# Designing an antibody against a DUF1653 protein

A tyrosine stands at the entrance to a glycine-rich loop in the target, a DUF1653 domain-containing protein from the unclassified Parcubacteria group. That loop and the neighbouring strands form the site for an antibody Fv.

Target sequence: MDPARVRPGVYRHYKGSDYLVFGSALDANTGEEMLFYRSYLGGGGCIWVRPRKEFFEEIEKEGYKGPRFRPVRQF

Starting Fv: VH: QVQLQQSGPELVRPGVSVKISCKGSGHTPIKQLVHWVRQSHVKSLEWIGVIDLRNGFKNYNQRFKGKATMTVDKSSSTAYLELARLTSEDSAIYYCSRIDIFLFGFTIYWGQGTTLTVSS VL: DIMLTQSPLSLPVSLGDQASISCRSSQGLEDEEGDPSFEWYLQKPGQSPKLLIYKVSDRASGVPDRFSGSGSGTDFILKISRVEAEDLGVYYCFQNVNGLGTFGGGTKLEIK

In silico complex, binder last:
Amino acid sequence: MDPARVRPGVYRHYKGSDYLVFGSALDANTGEEMLFYRSYLGGGGCIWVRPRKEFFEEIEKEGYKGPRFRPVRQF
Amino acid sequence: QVQLQQSGPELVRPGVSVKISCKGSGHTPIKQLVHWVRQSHVKSLEWIGVIDLRNGFKNYNQRFKGKATMTVDKSSSTAYLELARLTSEDSAIYYCSRIDIFLFGFTIYWGQGTTLTVSS
Amino acid sequence: DIMLTQSPLSLPVSLGDQASISCRSSQGLEDEEGDPSFEWYLQKPGQSPKLLIYKVSDRASGVPDRFSGSGSGTDFILKISRVEAEDLGVYYCFQNVNGLGTFGGGTKLEIK
């Protein structure tokens, strides 16, 4: 997988729910890659954005240690 | 604003299966989901499940696992709900609702409802 | 399962009255990013449900501004500032947090 590019698809948040990543863009000021995503099968109206680095960041919370999001399915 | 077409009413005996269809015109949204909902004479709306119309990924209400099976036909933009081992408690109006999500908005469609009557 | 409890079950009103309908959930309705999934629907006799409010407080297209939604956590309210005849019917709340939906039991708005 090209580490500079994220494939659209379903990604699992470390707490277990699925999100659809549907695209990315570059931050005009920093050049940082930003991922756009939303709840996959759930409701809600928000489109979320995170830096790619933060999206896959290794975290340690509530007894969990690992990436914030993992790929589940690619399109 | 009814934009989806559901299959016609069903009168069936207990123990058989029935398959209800829900069809609408296609779009190019980011996400396209179909919800199935039923409404009996004595109960409120009950959510059955949601299915992604393009790839068939789905969630069921726990109460309908083993009773309901949702499928899709991608080529015709048609969703299906199959109900098994019918009893009189399954008699209801069954609705589909399709939500098309675009980058900056959404559109929601409802079918007209399919009346299912299960009688001995 | 997330349970939604609506009150009242029946709400008789005169035209022009203000109406308030309550929906209480058994747990918070935010997903893991904090995005609430809470909607209000109106079903008129012989019709399919119609979306009124989504994301707790946002009116759907074509819905008059006499309808307003509010709430947070587990307590949600739909208000109608001046009831008109076309507002009569059964109101349902709905949540779909993380792809597992639930309807409330319904509230019938009817003429006194």

All structures here are computer predictions, and each effect on binding is judged from them, not measured. Every step tests one mutation against the reference, the leading design at that point. Binder residues are marked VH or VL and numbered sequentially along each chain, without an antibody numbering scheme. Unmarked residues belong to the target.

## 1. What does VL D31->Y do in CDR-L1?

It is predicted to impair binding. The aspartate hydrogen-bonds to Y19, whereas the tyrosine bonds to S39 and lies against S39 and G42. VH N59 also loses touch with L41. The new contacts apparently do not repay the loss of the old ones.

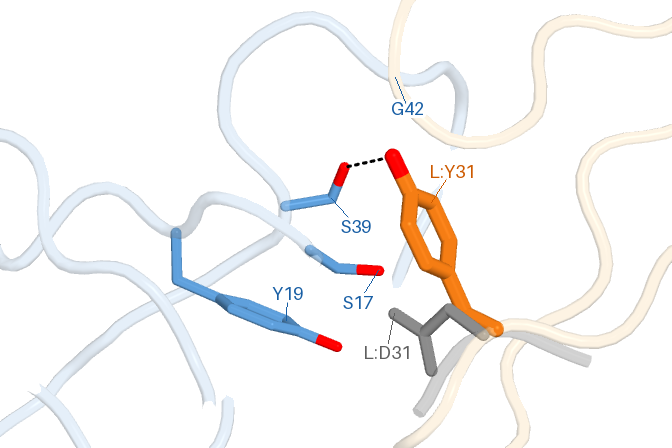
VL D31->Y near target S17, Y19, S39 and G42, with the old side chain gray, the new one orange and the target's residues blue. Each close-up shows one of several predicted models, with close polar atoms joined by dashes; only those that persist from model to model count as bonds in the text.

## 2. How does VL S37->T fare in CDR-L1?

The mutation is predicted to impair binding severely. The serine rests against G43, and with threonine the complex cannot be modelled reliably. Threonine adds only a methyl group, so space beside the glycine loop may be tight.

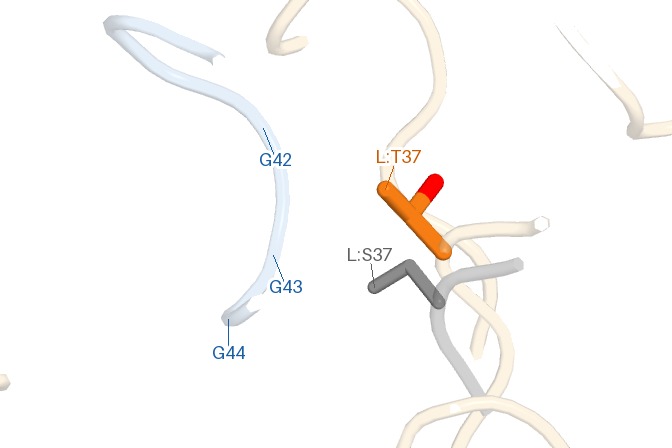
VL S37->T beside target G42, G43 and G44.

## 3. What follows from VL G99->A in CDR-L3?

This step is predicted to impair binding greatly. The glycine only grazes L41 and G42, and the alanine variant has no dependable placement. Glycine may matter for the close approach or the backbone angles it allows.

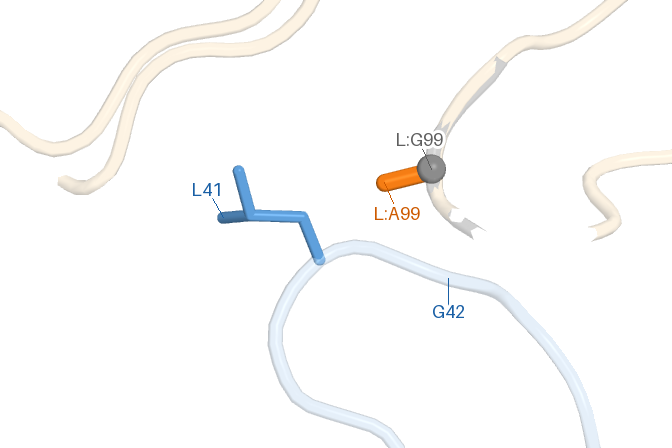
VL G99->A overlaid on the earlier design's pose, with target L41 and G42.

## 4. What is the effect of VH L33->M in CDR-H1?

Methionine is predicted to impair binding sharply. Like the leucine, it touches L41, but the Fv sits differently and VH D52 no longer presses against Y40. The branched leucine may seat the target more precisely than a flexible chain of similar hydrophobicity.

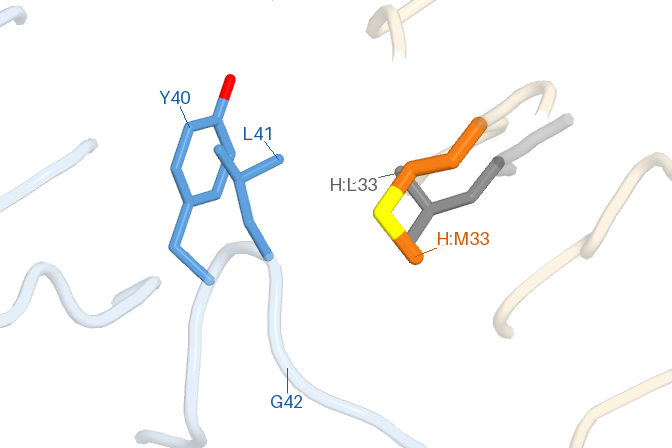
VH L33->M with target Y40, L41 and G42.

## 5. How does VL G99->L behave in CDR-L3?

It is predicted to impair binding heavily. Where glycine brushes L41 and G42, leucine leaves the arrangement of the complex uncertain. Taken with the alanine result, this suggests that even a small side chain is unwelcome.

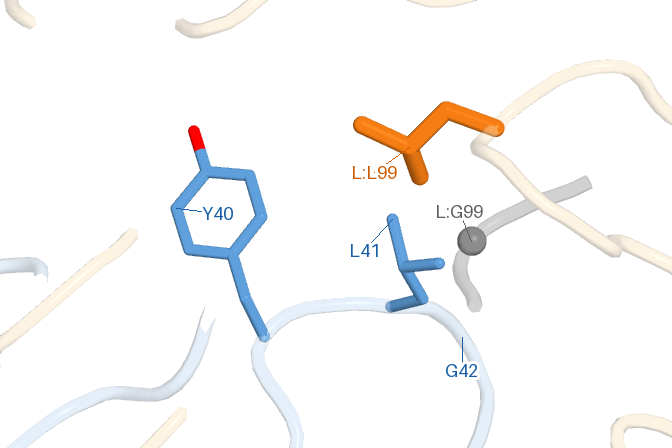
VL G99->L near target Y40, L41 and G42.

## 6. What happens with VL N96->E in CDR-L3?

The change is predicted to impair binding severely. The asparagine hydrogen-bonds to the L41 backbone, touches G42 and makes a backbone-to-backbone bond with G43. Glutamate yields no trustworthy complex, perhaps because it is longer, charged and without a side-chain hydrogen-bond donor.

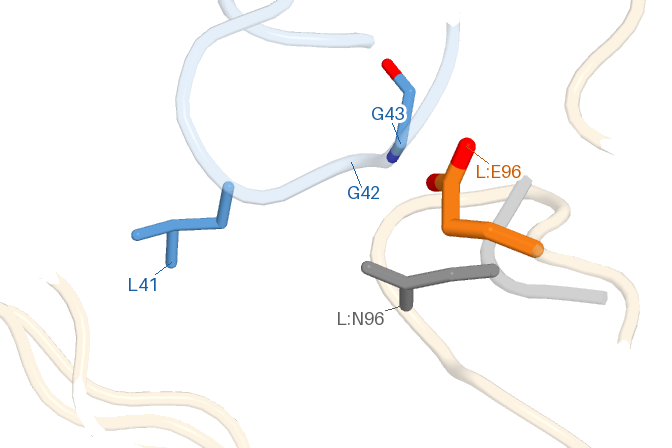
VL N96->E superimposed on the earlier design's pose, with target L41, G42 and G43.

## 7. What does VL S37->N bring to CDR-L1?

Asparagine is predicted to impair binding. It replaces serine's close fit against G43 with a hydrogen bond to that residue's backbone. VL K55 gains contact with C46, while VH N59 parts from L41. As with threonine, the extra bulk may be the problem.

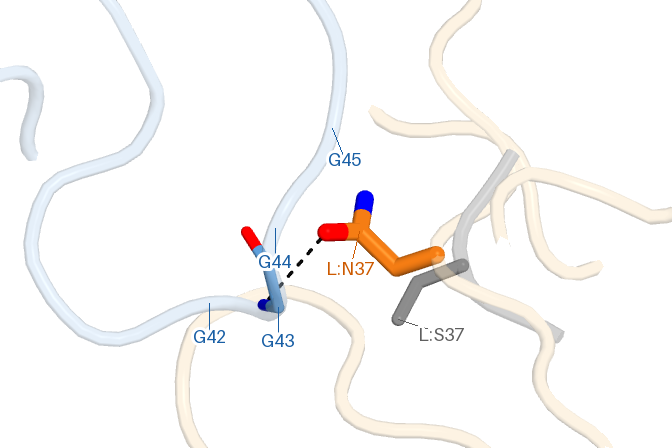
VL S37->N alongside target G42, G43, G44 and G45.

## 8. How does VL D35->Q turn out in CDR-L1?

This mutation is predicted to impair binding. Glutamine keeps the contacts with G44, C46 and W48 but drops aspartate's hydrogen bonds to the G45 and C46 backbone. The bonds from VL D31 to Y19 and VL N98 to S17 also vanish. A short carboxylate probably suits the loop's backbone NH groups better.

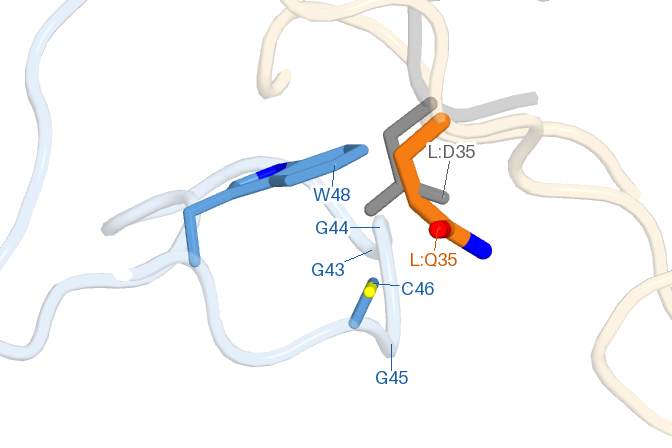
VL D35->Q with target G43, G44, G45, C46 and W48.

## 9. What comes of VH N55->D in CDR-H2?

It is predicted to impair binding greatly. The asparagine hydrogen-bonds to Y40, and the aspartate variant finds no convincing position on the target. A short acid may be awkward in this setting, where VH D52 already engages Y40, but the cause is uncertain.

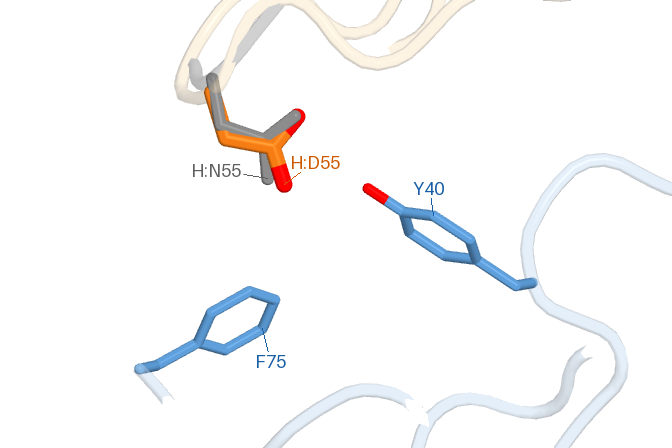
VH N55->D laid onto the earlier design's pose, with target Y40 and F75.

## 10. What does VL S37->Y do in CDR-L1?

Tyrosine is predicted to impair binding sharply. It extends serine's contact with G43 to include G42, but VL N96 loses G42 and VL N98 loses its hydrogen bond to S17. The ring seems to gain its place at the expense of CDR-L3.

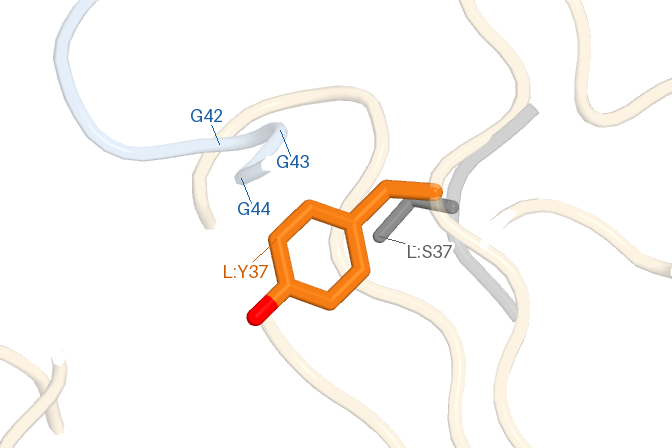
VL S37->Y next to target G42, G43 and G44.

## 11. How does VL E33->Y fare in CDR-L1?

The swap is predicted to impair binding. Both side chains nestle among the target's Y19, Y37 and W48 and hydrogen-bond to its Y37, but glutamate's salt bridge with R50 becomes a simple hydrogen bond. The charge pair probably matters, since the design falls behind even though VH K31 is no longer close to the similarly charged R38.

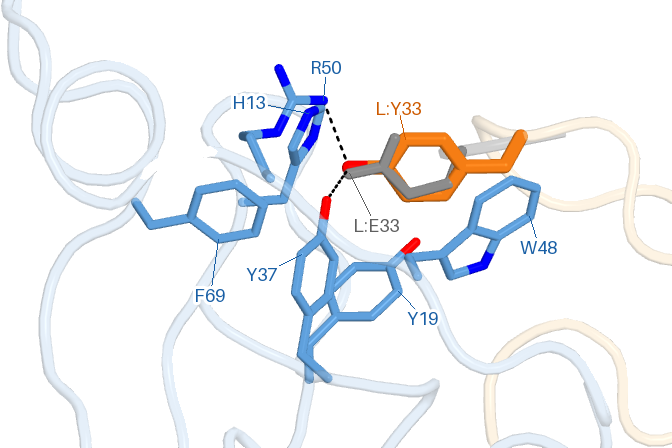
VL E33->Y among target H13, Y19, Y37, W48, R50 and F69.

## 12. What follows from VH L103->R in CDR-H3?

Arginine is predicted to impair binding heavily. The leucine leans on F22, and its replacement gives no reliable model of the complex. A long, charged side chain is probably a poor match for this nonpolar spot.

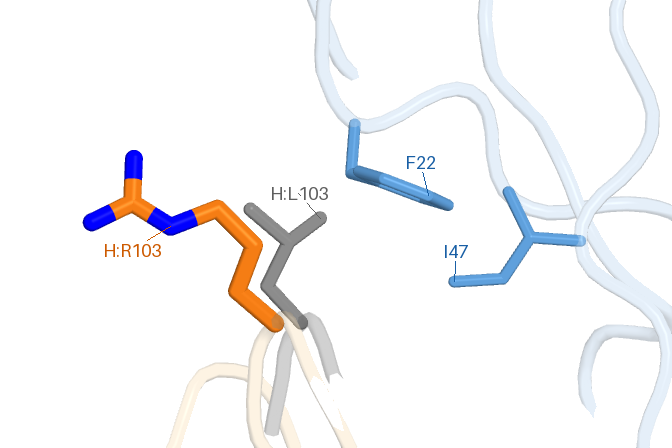
VH L103->R overlaid on the earlier design's pose, with target F22 and I47.

## 13. What is the effect of VH I30->F in CDR-H1?

It is predicted to impair binding. Isoleucine and phenylalanine both meet F22, and VL S37 even gains a hydrogen bond to the G43 backbone. These contacts do not account for the decline.

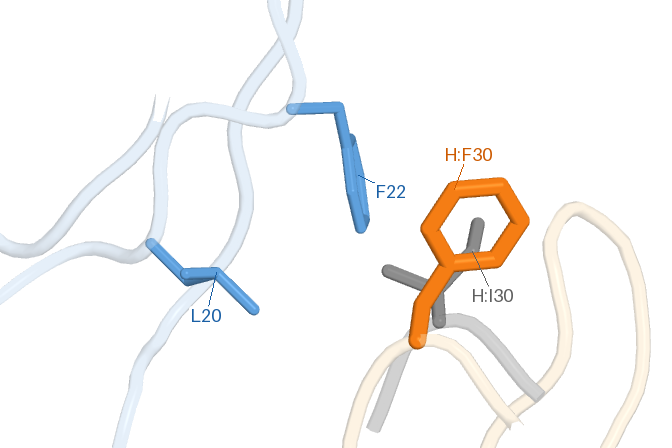
VH I30->F beside target L20 and F22.

## 14. What happens with VH D52->Y in CDR-H2?

This step is predicted to impair binding severely. The aspartate both touches Y40 and hydrogen-bonds to it, while the tyrosine variant cannot be placed with confidence. A bulky ring may crowd the space that Y40 needs.

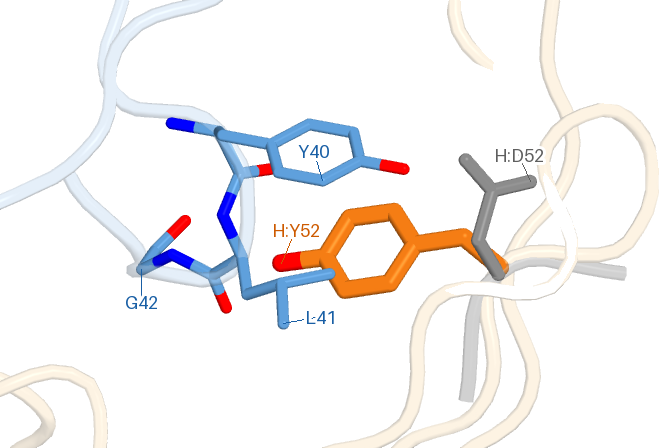
VH D52->Y superimposed on the earlier design's pose, with target Y40, L41 and G42.

## 15. What does VL E32->D do in CDR-L1?

The mutation is predicted to improve binding, and it is carried into the new reference. Aspartate keeps the contacts with H13, K15 and S17 and the hydrogen bonds to S17 and Y19. It trades glutamate's bond to H13 for one to the G16 backbone, and VL E33 now touches H13. The shorter acid may fit this turn more snugly.

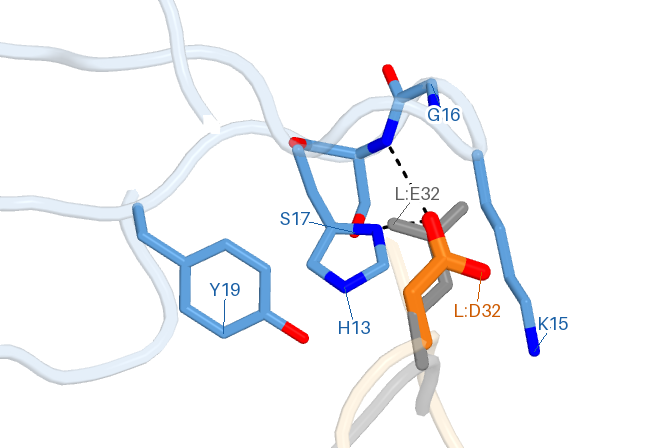
VL E32->D with target H13, K15, G16, S17 and Y19.

## 16. How does VH K31->L fare in CDR-H1?

Leucine is predicted to improve binding, and it joins VL D32 in the reference. The lysine touches L20 and Y40 and hydrogen-bonds to the S39 and Y40 backbone, but holds a positive charge near R38. Leucine gives up those bonds and fits against L20, R38 and Y40, while VH N55 loses its bond to Y40. Less repulsion and a nonpolar fit plausibly outweigh the losses.

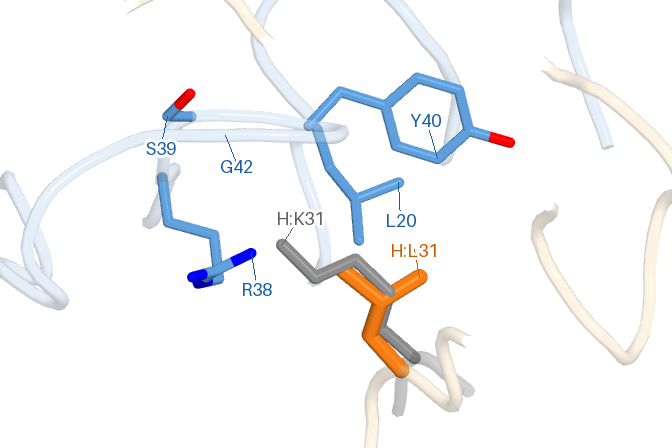
VH K31->L near target L20, R38, S39, Y40 and G42.

## 17. What comes of VH N55->E in CDR-H2?

Predicted binding is essentially unchanged, so the reference keeps asparagine. That residue now touches F75. Glutamate does too and adds a salt bridge with R73, but VL D32 loses its bond to G16, so the effects may cancel. Longer reach or the altered reference could explain why this acid fares better than the aspartate of step 9.

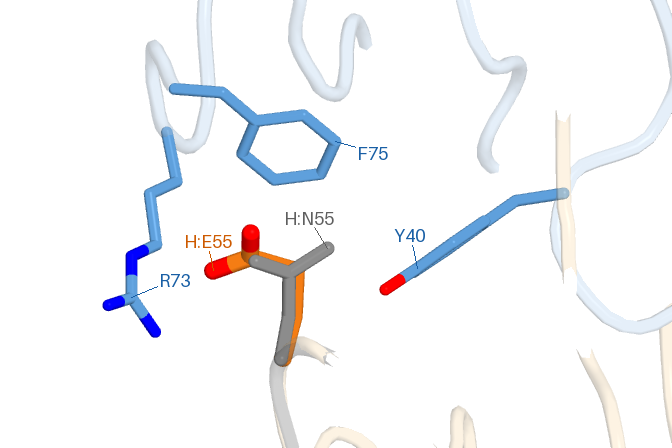
VH N55->E with target Y40, R73 and F75.

## 18. What does VL S37->Y do in the current reference?

It is predicted to impair binding, though less severely than in step 10. Serine now hydrogen-bonds to the G43 backbone, and tyrosine replaces that bond with contacts across S39, G42, G43 and G45. Elsewhere VH N59 meets L41, VH F106 meets G44 and VL D32 meets S17. However, VL E33 leaves H13, and VL D35 loses its contact with G44 and its bond to G45. Again, bulk here seems to unsettle neighbouring contacts.

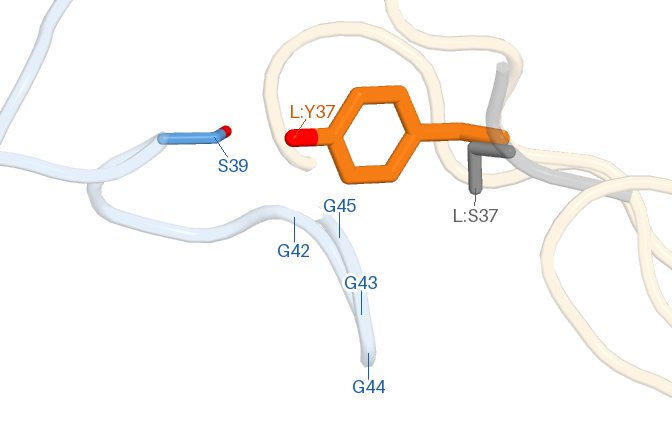
VL S37->Y alongside target S39, G42, G43, G44 and G45.

## Which design leads overall?

The best design carries VL E32->D and VH K31->L. It is predicted to bind better than the starting Fv, and its modelled interface is moderately confident.

Final Fv: VH: QVQLQQSGPELVRPGVSVKISCKGSGHTPILQLVHWVRQSHVKSLEWIGVIDLRNGFKNYNQRFKGKATMTVDKSSSTAYLELARLTSEDSAIYYCSRIDIFLFGFTIYWGQGTTLTVSS VL: DIMLTQSPLSLPVSLGDQASISCRSSQGLEDDEGDPSFEWYLQKPGQSPKLLIYKVSDRASGVPDRFSGSGSGTDFILKISRVEAEDLGVYYCFQNVNGLGTFGGGTKLEIK

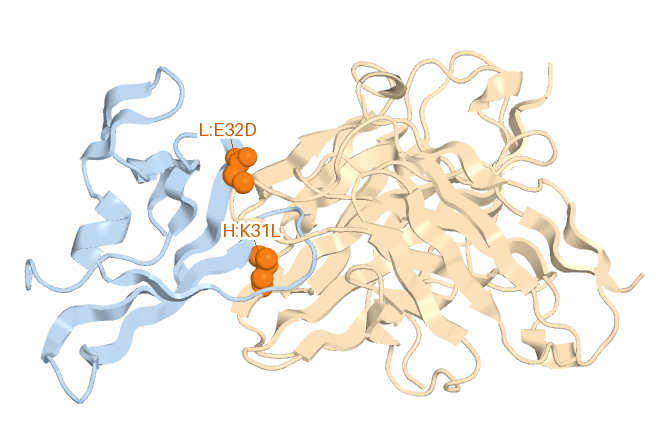
The whole final complex, with the target pale blue, the binder pale orange and the side chains that differ from the start as orange spheres.

## What does this target want from a binder?

On VH, the predictions favor aliphatic side chains: VH I30 and VH L103 at F22, VH L33 at L41, and VH L31 against L20, R38 and Y40. The ring of Y40 is also met by VH F57 and the small, hydrogen-bonding VH D52.

On VL, they favor acids of the right length. VL D31 bonds to Y19, VL D32 fits the turn at G16 and S17, VL E33 pairs with R50, and VL D35 grips the backbone from G44 to C46. The stretch from L41 to G43 suits the compact VL S37 and VL N96, with glycine at VL 99.

The predictions argue against added bulk beside the glycine loop, positive charge near R38 or F22, and tyrosine in place of the acids tested. An added contact is worth weighing against whatever it displaces.